Scientist: The target is a sugar phosphate isomerase/epimerase from Enterobacterales, possibly just one domain of it, and the binder is a 76-residue minibinder.

Target: EALFTPQHTLNPNLPALLAEAQTLNARQLKLSLGHFRPGFDFTELKVALEQHPVKLVVENDQTPDCGILSMLNAFFHAAEDSHLPVSMTFDMANWLWVGQDAFAAAERLARHVGYVHVKAATQGPRGWRAVALDDTDGSWRDLLARLPHDAPRGIEFPLQGDDLEAVTRHYVNILRAE

Starting design: KKPTILVLLIPSDKPTITVDKDDDGVKIDIILRRTGVNGRKFTVEELLAMKAEALADVDDDDLDNVEVFQDAGPIR

Computed backbone of the complex, before any changes:
């Protein structure tokens, strides 16, 4: 689900998603952005969120509709100006699928980020694919350093090896030290 | 303060449960994905059943440390 329709209006399923969140006693509801347009009036959305104890979260995904830096930045700027309670899940590698500069994205969006998806990617015959951090040049460290240190960091790349507990502990220790 | 580290497993039709437990405390996230791996959208009743299954795996002493996330985003 995306927050905005192709007609630049709120997703008509949003009331149902908020009702589901309440039934589930969920603290967070995560959506993709969709077709945000500057000038959107947040009044109705603010009222809806005030009536629910759920936090709205928006993630950059791998699509042109939901992963473009300029529109995400415009959305979070407008939301901040309107005092909309929203935070970002920043996926470190999804920017690659949409040709966006992840370091520029971190520079613009870091203050909105409340959750980080740790992912690296490599380009194969069928496009980008997620890979383990060790299979890259290490630039993920520089990118992660530009994001809020106290935001949770979710490992979202394949964990592989003969001893998965040891592999998991390895990456947890690396990320906890960063 | 050290950051919380979570393991976001490969997508499946089962709920994702992540635990960050150290000497200072525990944090448990239950992530309920609204869309399954084959693209089918789950009903709220199915999501409630998944939540209950995940909570059954959580020790009673840790229940106050659980946070539930509804993920209505894309599968990837």
């Amino acid at each position: 689900e995306a927050l905005f329709t192709p007609q630049h209006t709120l997703n008509p399923n949003l009331p149902a998603l908020l009702a589901e969140a309440q039934t589930l006693n969920a603290r967070q509801l995560k959506l993709s952005l969709g077709h945000f347009r500057p000038g959107f009036d947040f009044t109705e959305l603010k009222v809806a969120l005030e009536q629910h104890p759920v936090k709205l979260v928006v993630e950059n995904d791998q699509t042109p509709d939901c992963g473009i830096l300029s529109m995400l930045n415009a959305f979070f700027h407008a939301a901040e100006d309107s005092h909309l309670p929203v935070s970002m899940t920043f996926d470190m590698a999804n920017w690659l699928w949409v040709g966006q500069d992840a370091f520029a994205a971190a520079e613009r969006l870091a203050r909105h980020v409340g959750y980080v998806h740790v992912k690296a990617a490599t380009q194969g015959p069928r496009g980008w694919r997620a890979v383990a951090l060790d299979d890259t040049d290490g630039s993920w460290r520089d990118l992660l350093a530009r994001l809020p240190h106290d935001a949770p960091r979710g490992i979202e790349f394949p964990l592989q090896g003969d001893d998965l507990e040891a592999v998991t502990r390895h990456y947890v220790n690396i990320l906890r030290a960063e | 303060k050290k950051p919380t580290i979570l393991v976001l497993l490969i997508p499946s039709d089962k709920p994702t449960i992540t635990v960050d437990k150290d000497d200072d405390g525990v944090k448990i996230d239950i992530i309920l994905r609204r869309t399954g791996v084959n693209g089918r959208k789950f009903t709220v009743e199915e999501l409630l059943a998944m939540k209950a299954e995940a909570l059954a795996d959580v020790d009673d002493d840790d229940l106050d440390n659980v946070e539930v996330f509804q993920d209505a985003g894309p599968i990837r």

How does the binder sit?

Colleague: Its first strand pairs with the target backbone at R153 and I155, and its fourth runs along target R27 to K30. Its helix and an adjoining loop lie against the target helix carrying L17, E20 and L24. All structures and outcomes here are computed predictions, not measurements.

Scientist: Tell me whether the L6->S design gains or loses affinity for the target.

Colleague: It gains predicted affinity and becomes the working design. In the first strand, leucine rests against target Y115. Serine gives that up but keeps the backbone hydrogen bonds to target R153 and I155. A large side chain seems unnecessary here, though the contacts don't explain the gain.

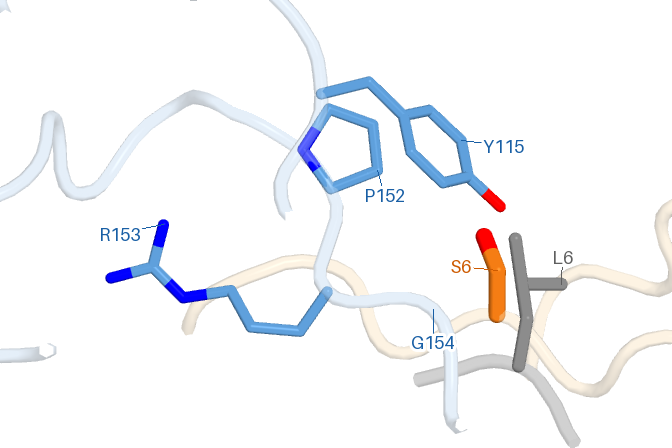
L6->S near target Y115 and R153, with the old side chain gray, the new one orange and target residues blue. Throughout, dashed lines are the polar contacts of just the one model drawn; some don't hold up in repeat predictions, and the text doesn't count them.

Scientist: Any binding penalty from D29->T?

Colleague: None predicted, and no bonus either, so the working design stays. This third-strand aspartate hydrogen-bonds to target Y115, while threonine makes no lasting contact. That bond appears dispensable.

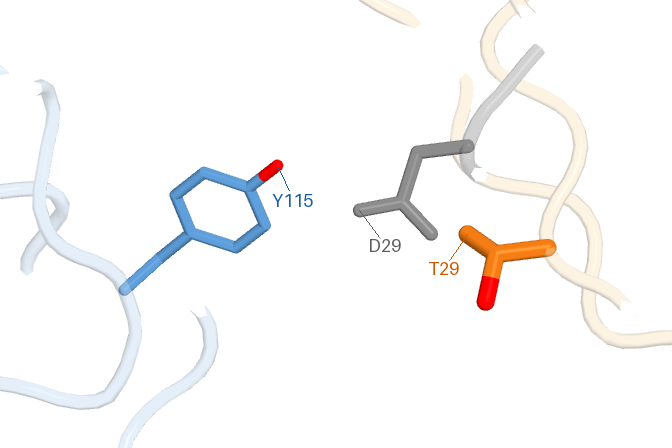
D29->T beside target Y115.

Scientist: Does V7->A + L32->E improve binding, or is it a liability?

Colleague: It's a predicted liability. Binder V7 meets target T168, and binder L32, in the third strand, meets target L24. Both replacements only graze the target. Shrinking one nonpolar side chain and charging the other probably weakens packing, but their shares can't be separated.

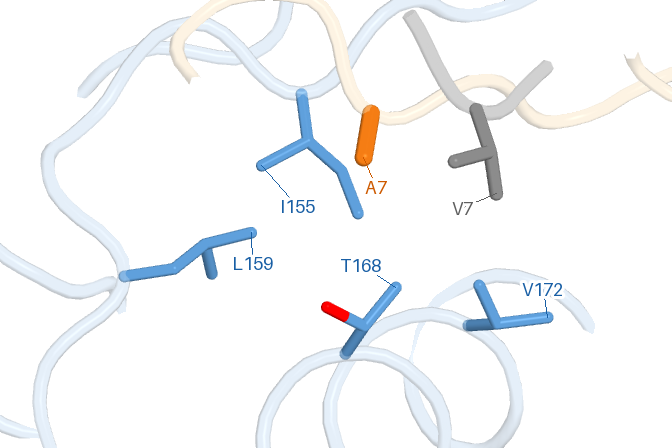
V7->A near target I155, L159 and T168.

Scientist: Does R34->L gain or lose affinity?

Colleague: It loses a great deal, by prediction. This loop arginine forms salt bridges with target E1 and E20 and lies against target L17. Leucine is shorter and uncharged and hardly reaches that patch, so the missing charge pairs are the likely cause.

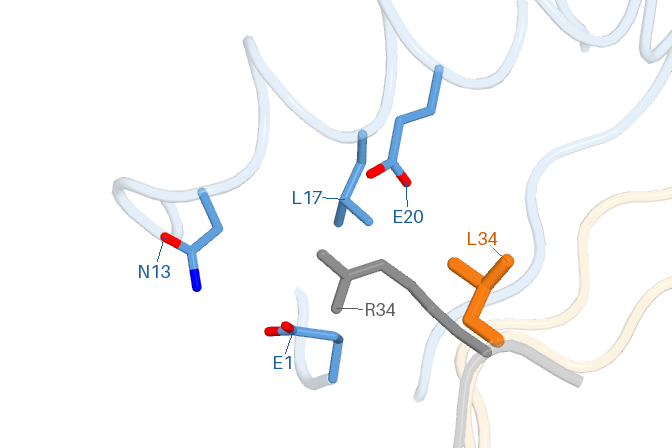
R34->L with target E1, L17 and E20.

Scientist: Any penalty from A72->Y + R76->E?

Colleague: Yes, a large predicted one. Just past the fourth strand, tyrosine keeps alanine's backbone bonds, adds packing against target L17, L29 and L31, and hydrogen-bonds to target E20. However, binder R34 loses its bridge to target E1, and the binder's terminal residue, now glutamate, leaves target E156. Crowding or the charge reversal could be responsible.

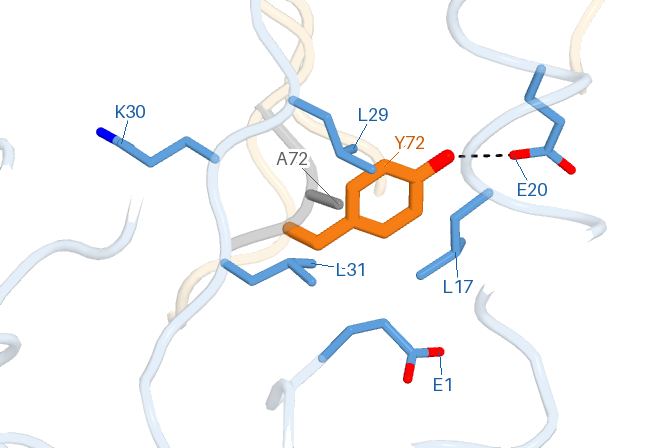
A72->Y among target E1, L17, E20, L29 and L31.

Scientist: Does P11->T + Q70->L help binding or hurt it?

Colleague: It improves predicted binding, and both mutations enter the working design. Binder position 11, in a loop, has no steady contact either way. In the fourth strand, leucine gives up glutamine's side-chain hydrogen bonds to target E20 and A21, but keeps the strand pairing and nestles against target E20, A21, L24 and L29. That largely nonpolar pocket plausibly suits leucine. Binder L8 and I10 also gain contacts near position 11, so either mutation could contribute.

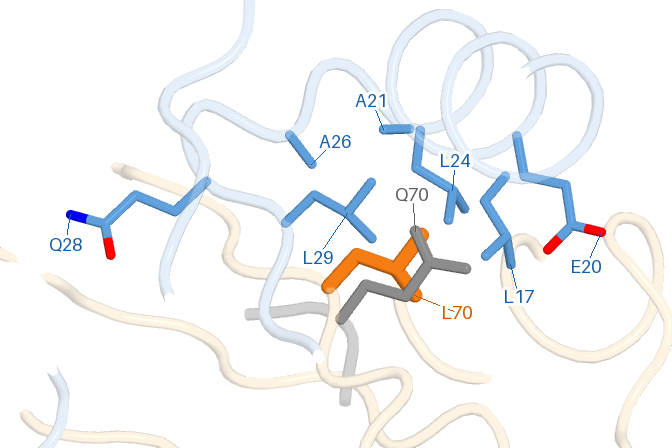
Q70->L among target E20, A21, L24 and L29.

Scientist: Tell me whether F69->D gains or loses affinity.

Colleague: It loses predicted affinity. This fourth-strand phenylalanine lies against target Q28. Aspartate adds a hydrogen bond there and a salt bridge to target R27, but binder L8 loses its backbone bond to target I155, and binder I10 leaves target F157 and P158. The new polar contacts apparently don't compensate.

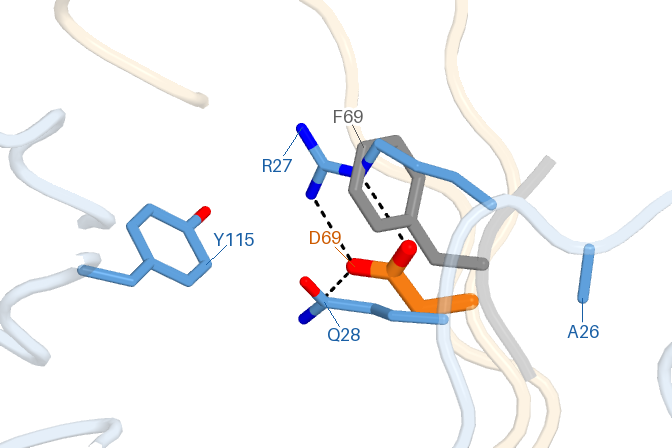
F69->D beside target R27 and Q28.

Scientist: Is there a binding penalty from R34->K?

Colleague: Yes, the prediction shows one. Lysine keeps the contact with target L17 and the bridge to E20, but misses E1. Arginine's longer, forked side chain seems better able to span both glutamates.

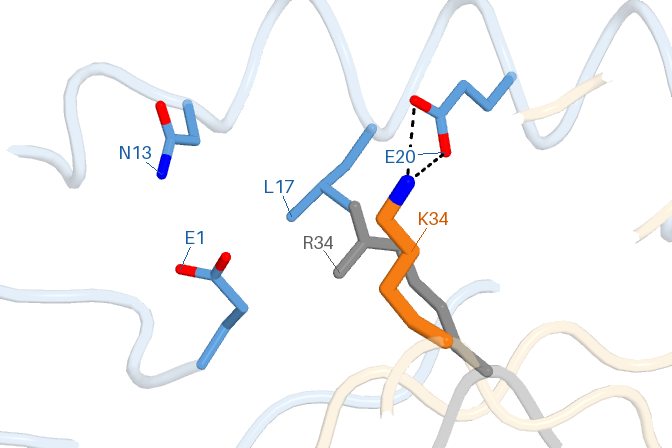
R34->K with target E1, L17 and E20.

Scientist: Is A49->K an improvement or a liability?

Colleague: Neither; it's neutral in the model and isn't kept. Neither alanine nor lysine at this helix position steadily touches the target, which probably explains the tolerance.

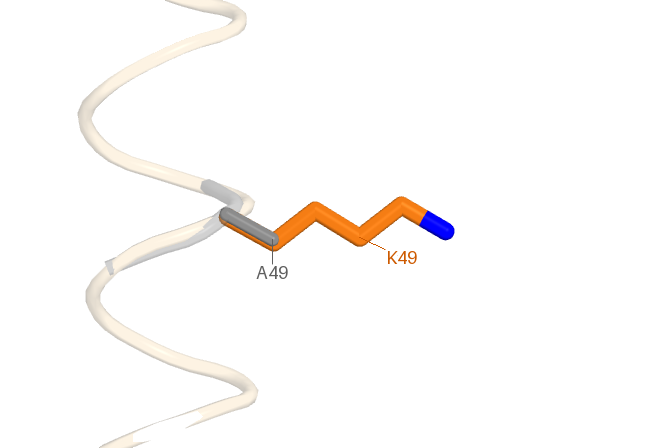
A49->K, with no target residue close enough to be drawn.

Scientist: Does the L48->P design gain or lose affinity?

Colleague: It's expected to lose affinity. Leucine covers target T23 and L24, while proline reaches only L24. Binder V44, a turn away, also loses target E20 and T23. Proline lacks the backbone hydrogen that a helix needs, so it may distort this binding face.

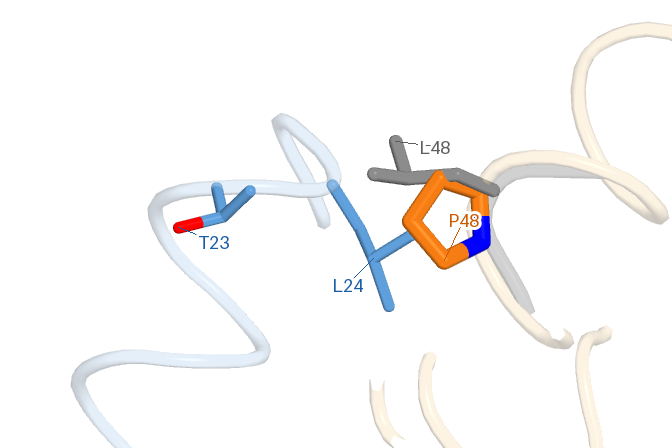
L48->P against target T23 and L24.

Scientist: Any penalty from R34->L + V68->W?

Colleague: Yes, a large one is predicted. Leucine again forfeits both salt bridges. In the fourth strand, tryptophan keeps valine's contacts with target A26 and R27 and adds N25. R34->L is very costly by itself, so all this shows of tryptophan is that it doesn't rescue the design.

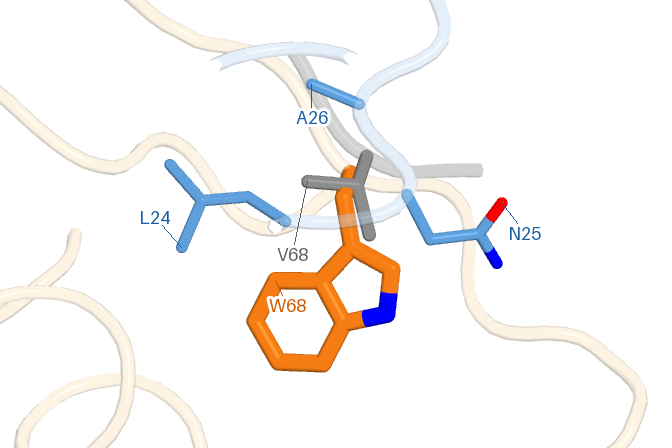
V68->W near target L24, N25 and A26.

Scientist: Does K51->L improve binding, or is it a liability?

Colleague: Neither; predicted binding is about the same, and we keep lysine. Its hydrogen bond from the binder helix to the backbone of target L24 gives way to nonpolar contact with that residue, apparently an even trade.

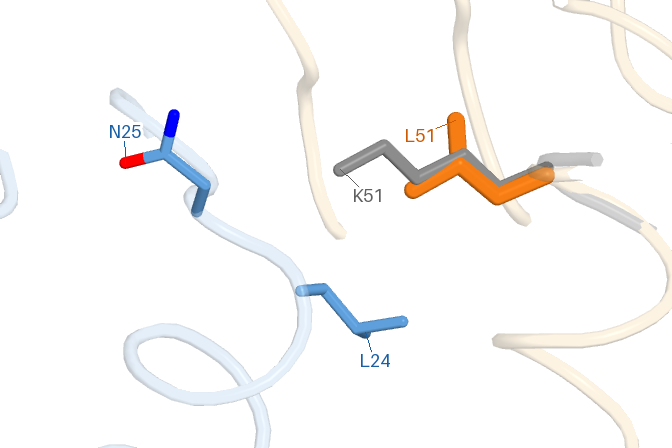
K51->L beside target L24 and N25.

Scientist: Tell me whether P3->D gains or loses affinity.

Colleague: It loses affinity in the model. Just before the first strand, proline sits against target D150 and R153, whereas aspartate only brushes target H149 and R176. The rigid ring may fit better than a negative charge near target D150.

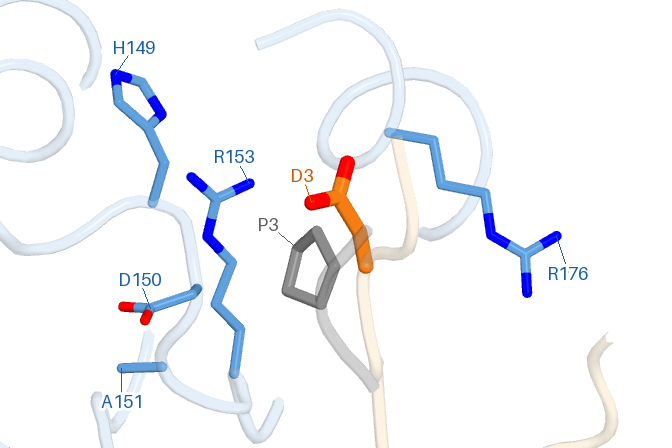
P3->D near target H149, D150, R153 and R176.

Scientist: Any binding penalty from R34->K + K51->L?

Colleague: None predicted, and no bonus, so the working design stands. Lysine again bridges only to target E20, and leucine touches target L24. The contacts don't explain why the pair escapes the cost of R34->K alone, so that penalty seems to depend on context.

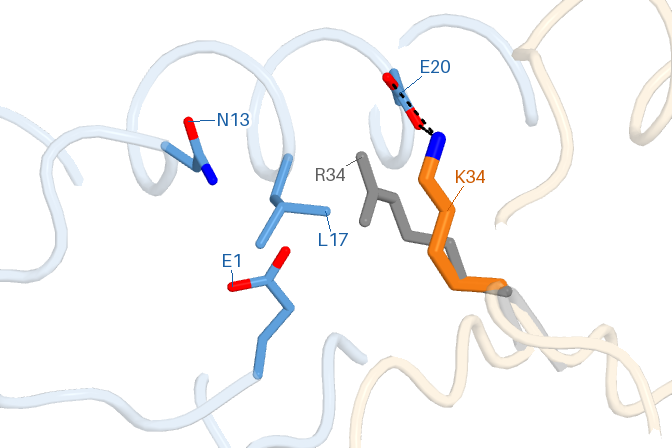
R34->K, from the paired design, with target E1, L17 and E20.

Scientist: Does E67->L + L70->D help or hurt?

Colleague: It hurts predicted binding, and the binder shifts position. Leucine at 67, in the fourth strand, trades a salt bridge with target R27 for contact with target Q28 and Y115. Aspartate at 70 leaves the pocket and ends up near the like-charged target E1. A charge probably suits that pocket poorly, though either mutation could drive the shift.

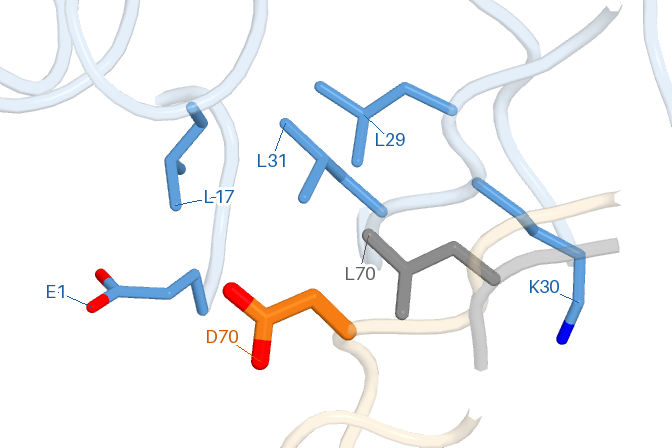
L70->D near target E1, L29 and K30, with the old binder laid onto the new pose.

Scientist: Does R34->F gain or lose affinity?

Colleague: It loses heavily in the prediction. Phenylalanine touches target E1 and L17 but cannot form arginine's salt bridges. With leucine also faring much worse than lysine, positive charge appears to matter more here than bulk.

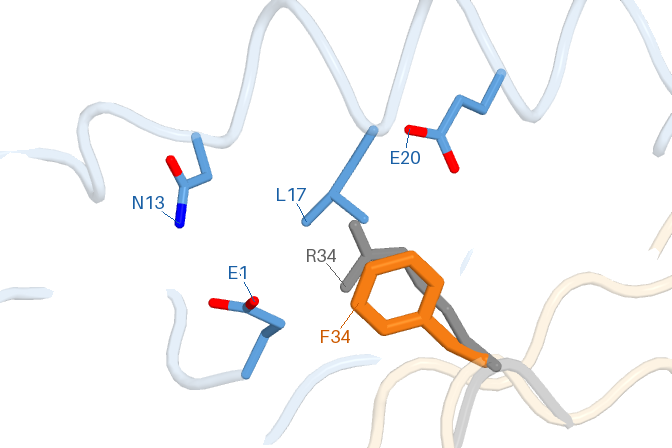
R34->F with target E1, L17 and E20.

Scientist: Any penalty from L8->R?

Colleague: Yes, a predicted penalty. Just after the first strand, leucine fits against target H117 and G154 to E156. Arginine gains a salt bridge to E156, but loses packing on H117 and I155 and brings its charge near target K30. Repulsion and poorer fit likely outweigh the bridge.

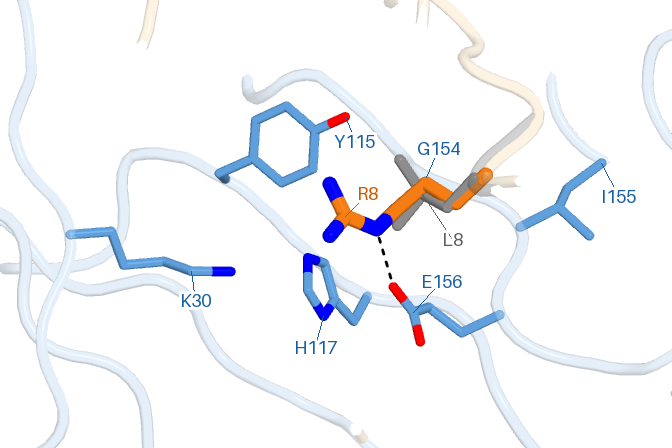
L8->R among target K30, H117, I155 and E156.

Scientist: Does K51->E + L70->Q improve binding, or is it a liability?

Colleague: It's a large predicted liability. Glutamate still touches target L24 but loses lysine's bond to its backbone. Glutamine regains its original hydrogen bonds in the pocket, while binder I10 leaves target F157 and P158. This fits a preference for leucine at 70, but the charge reversal at 51 may also matter.

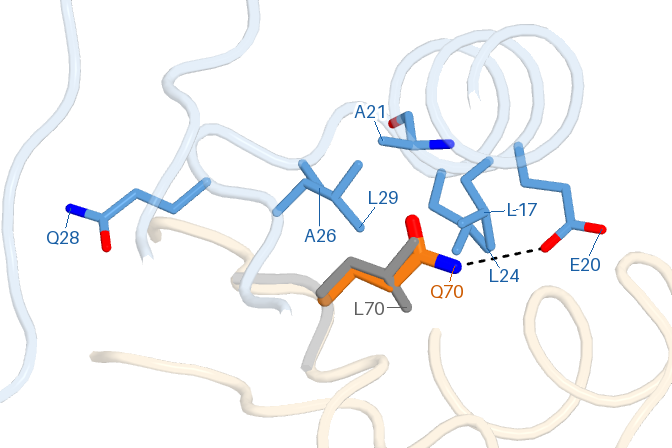
L70->Q among target E20, A21, L24 and L29.

Scientist: Which design is best overall?

Colleague: The one carrying L6->S + P11->T + Q70->L. It's predicted to bind far better than the start, with a confidently modelled interface.

Final design: KKPTISVLLITSDKPTITVDKDDDGVKIDIILRRTGVNGRKFTVEELLAMKAEALADVDDDDLDNVEVFLDAGPIR

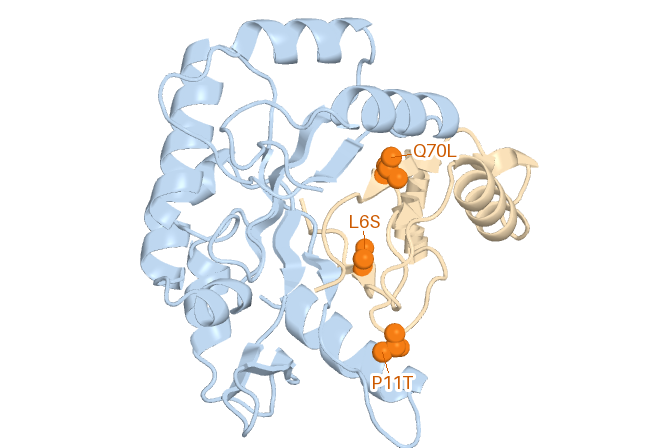
The final complex, with the target pale blue, the binder pale orange and side chains that differ from the start as orange spheres.

Scientist: So what does this target want from a binder?

Colleague: The predictions favor backbone pairing along target R153 to I155 and R27 to K30. Among binder side chains, they favor arginine at 34, spanning target E1 and E20, leucine at 8 against target H117, and leucine at 48 against target T23 and L24. Proline at 3, phenylalanine at 69 and a small serine at 6 are also preferred. Leucine probably suits the pocket at 70, though it never changes alone. Positions 29 and 49 tolerate the substitutions tried, and 51 accepts leucine.

They disfavor an uncharged residue at 34, proline at 48, arginine at 8 and aspartate at 3 or 69. Less certainly, because these come paired, they argue against shrinking 7, enlarging 72, removing the charge at 67, or putting acids at 32, 51, 70 or 76. A new salt bridge is not favored when it costs existing packing.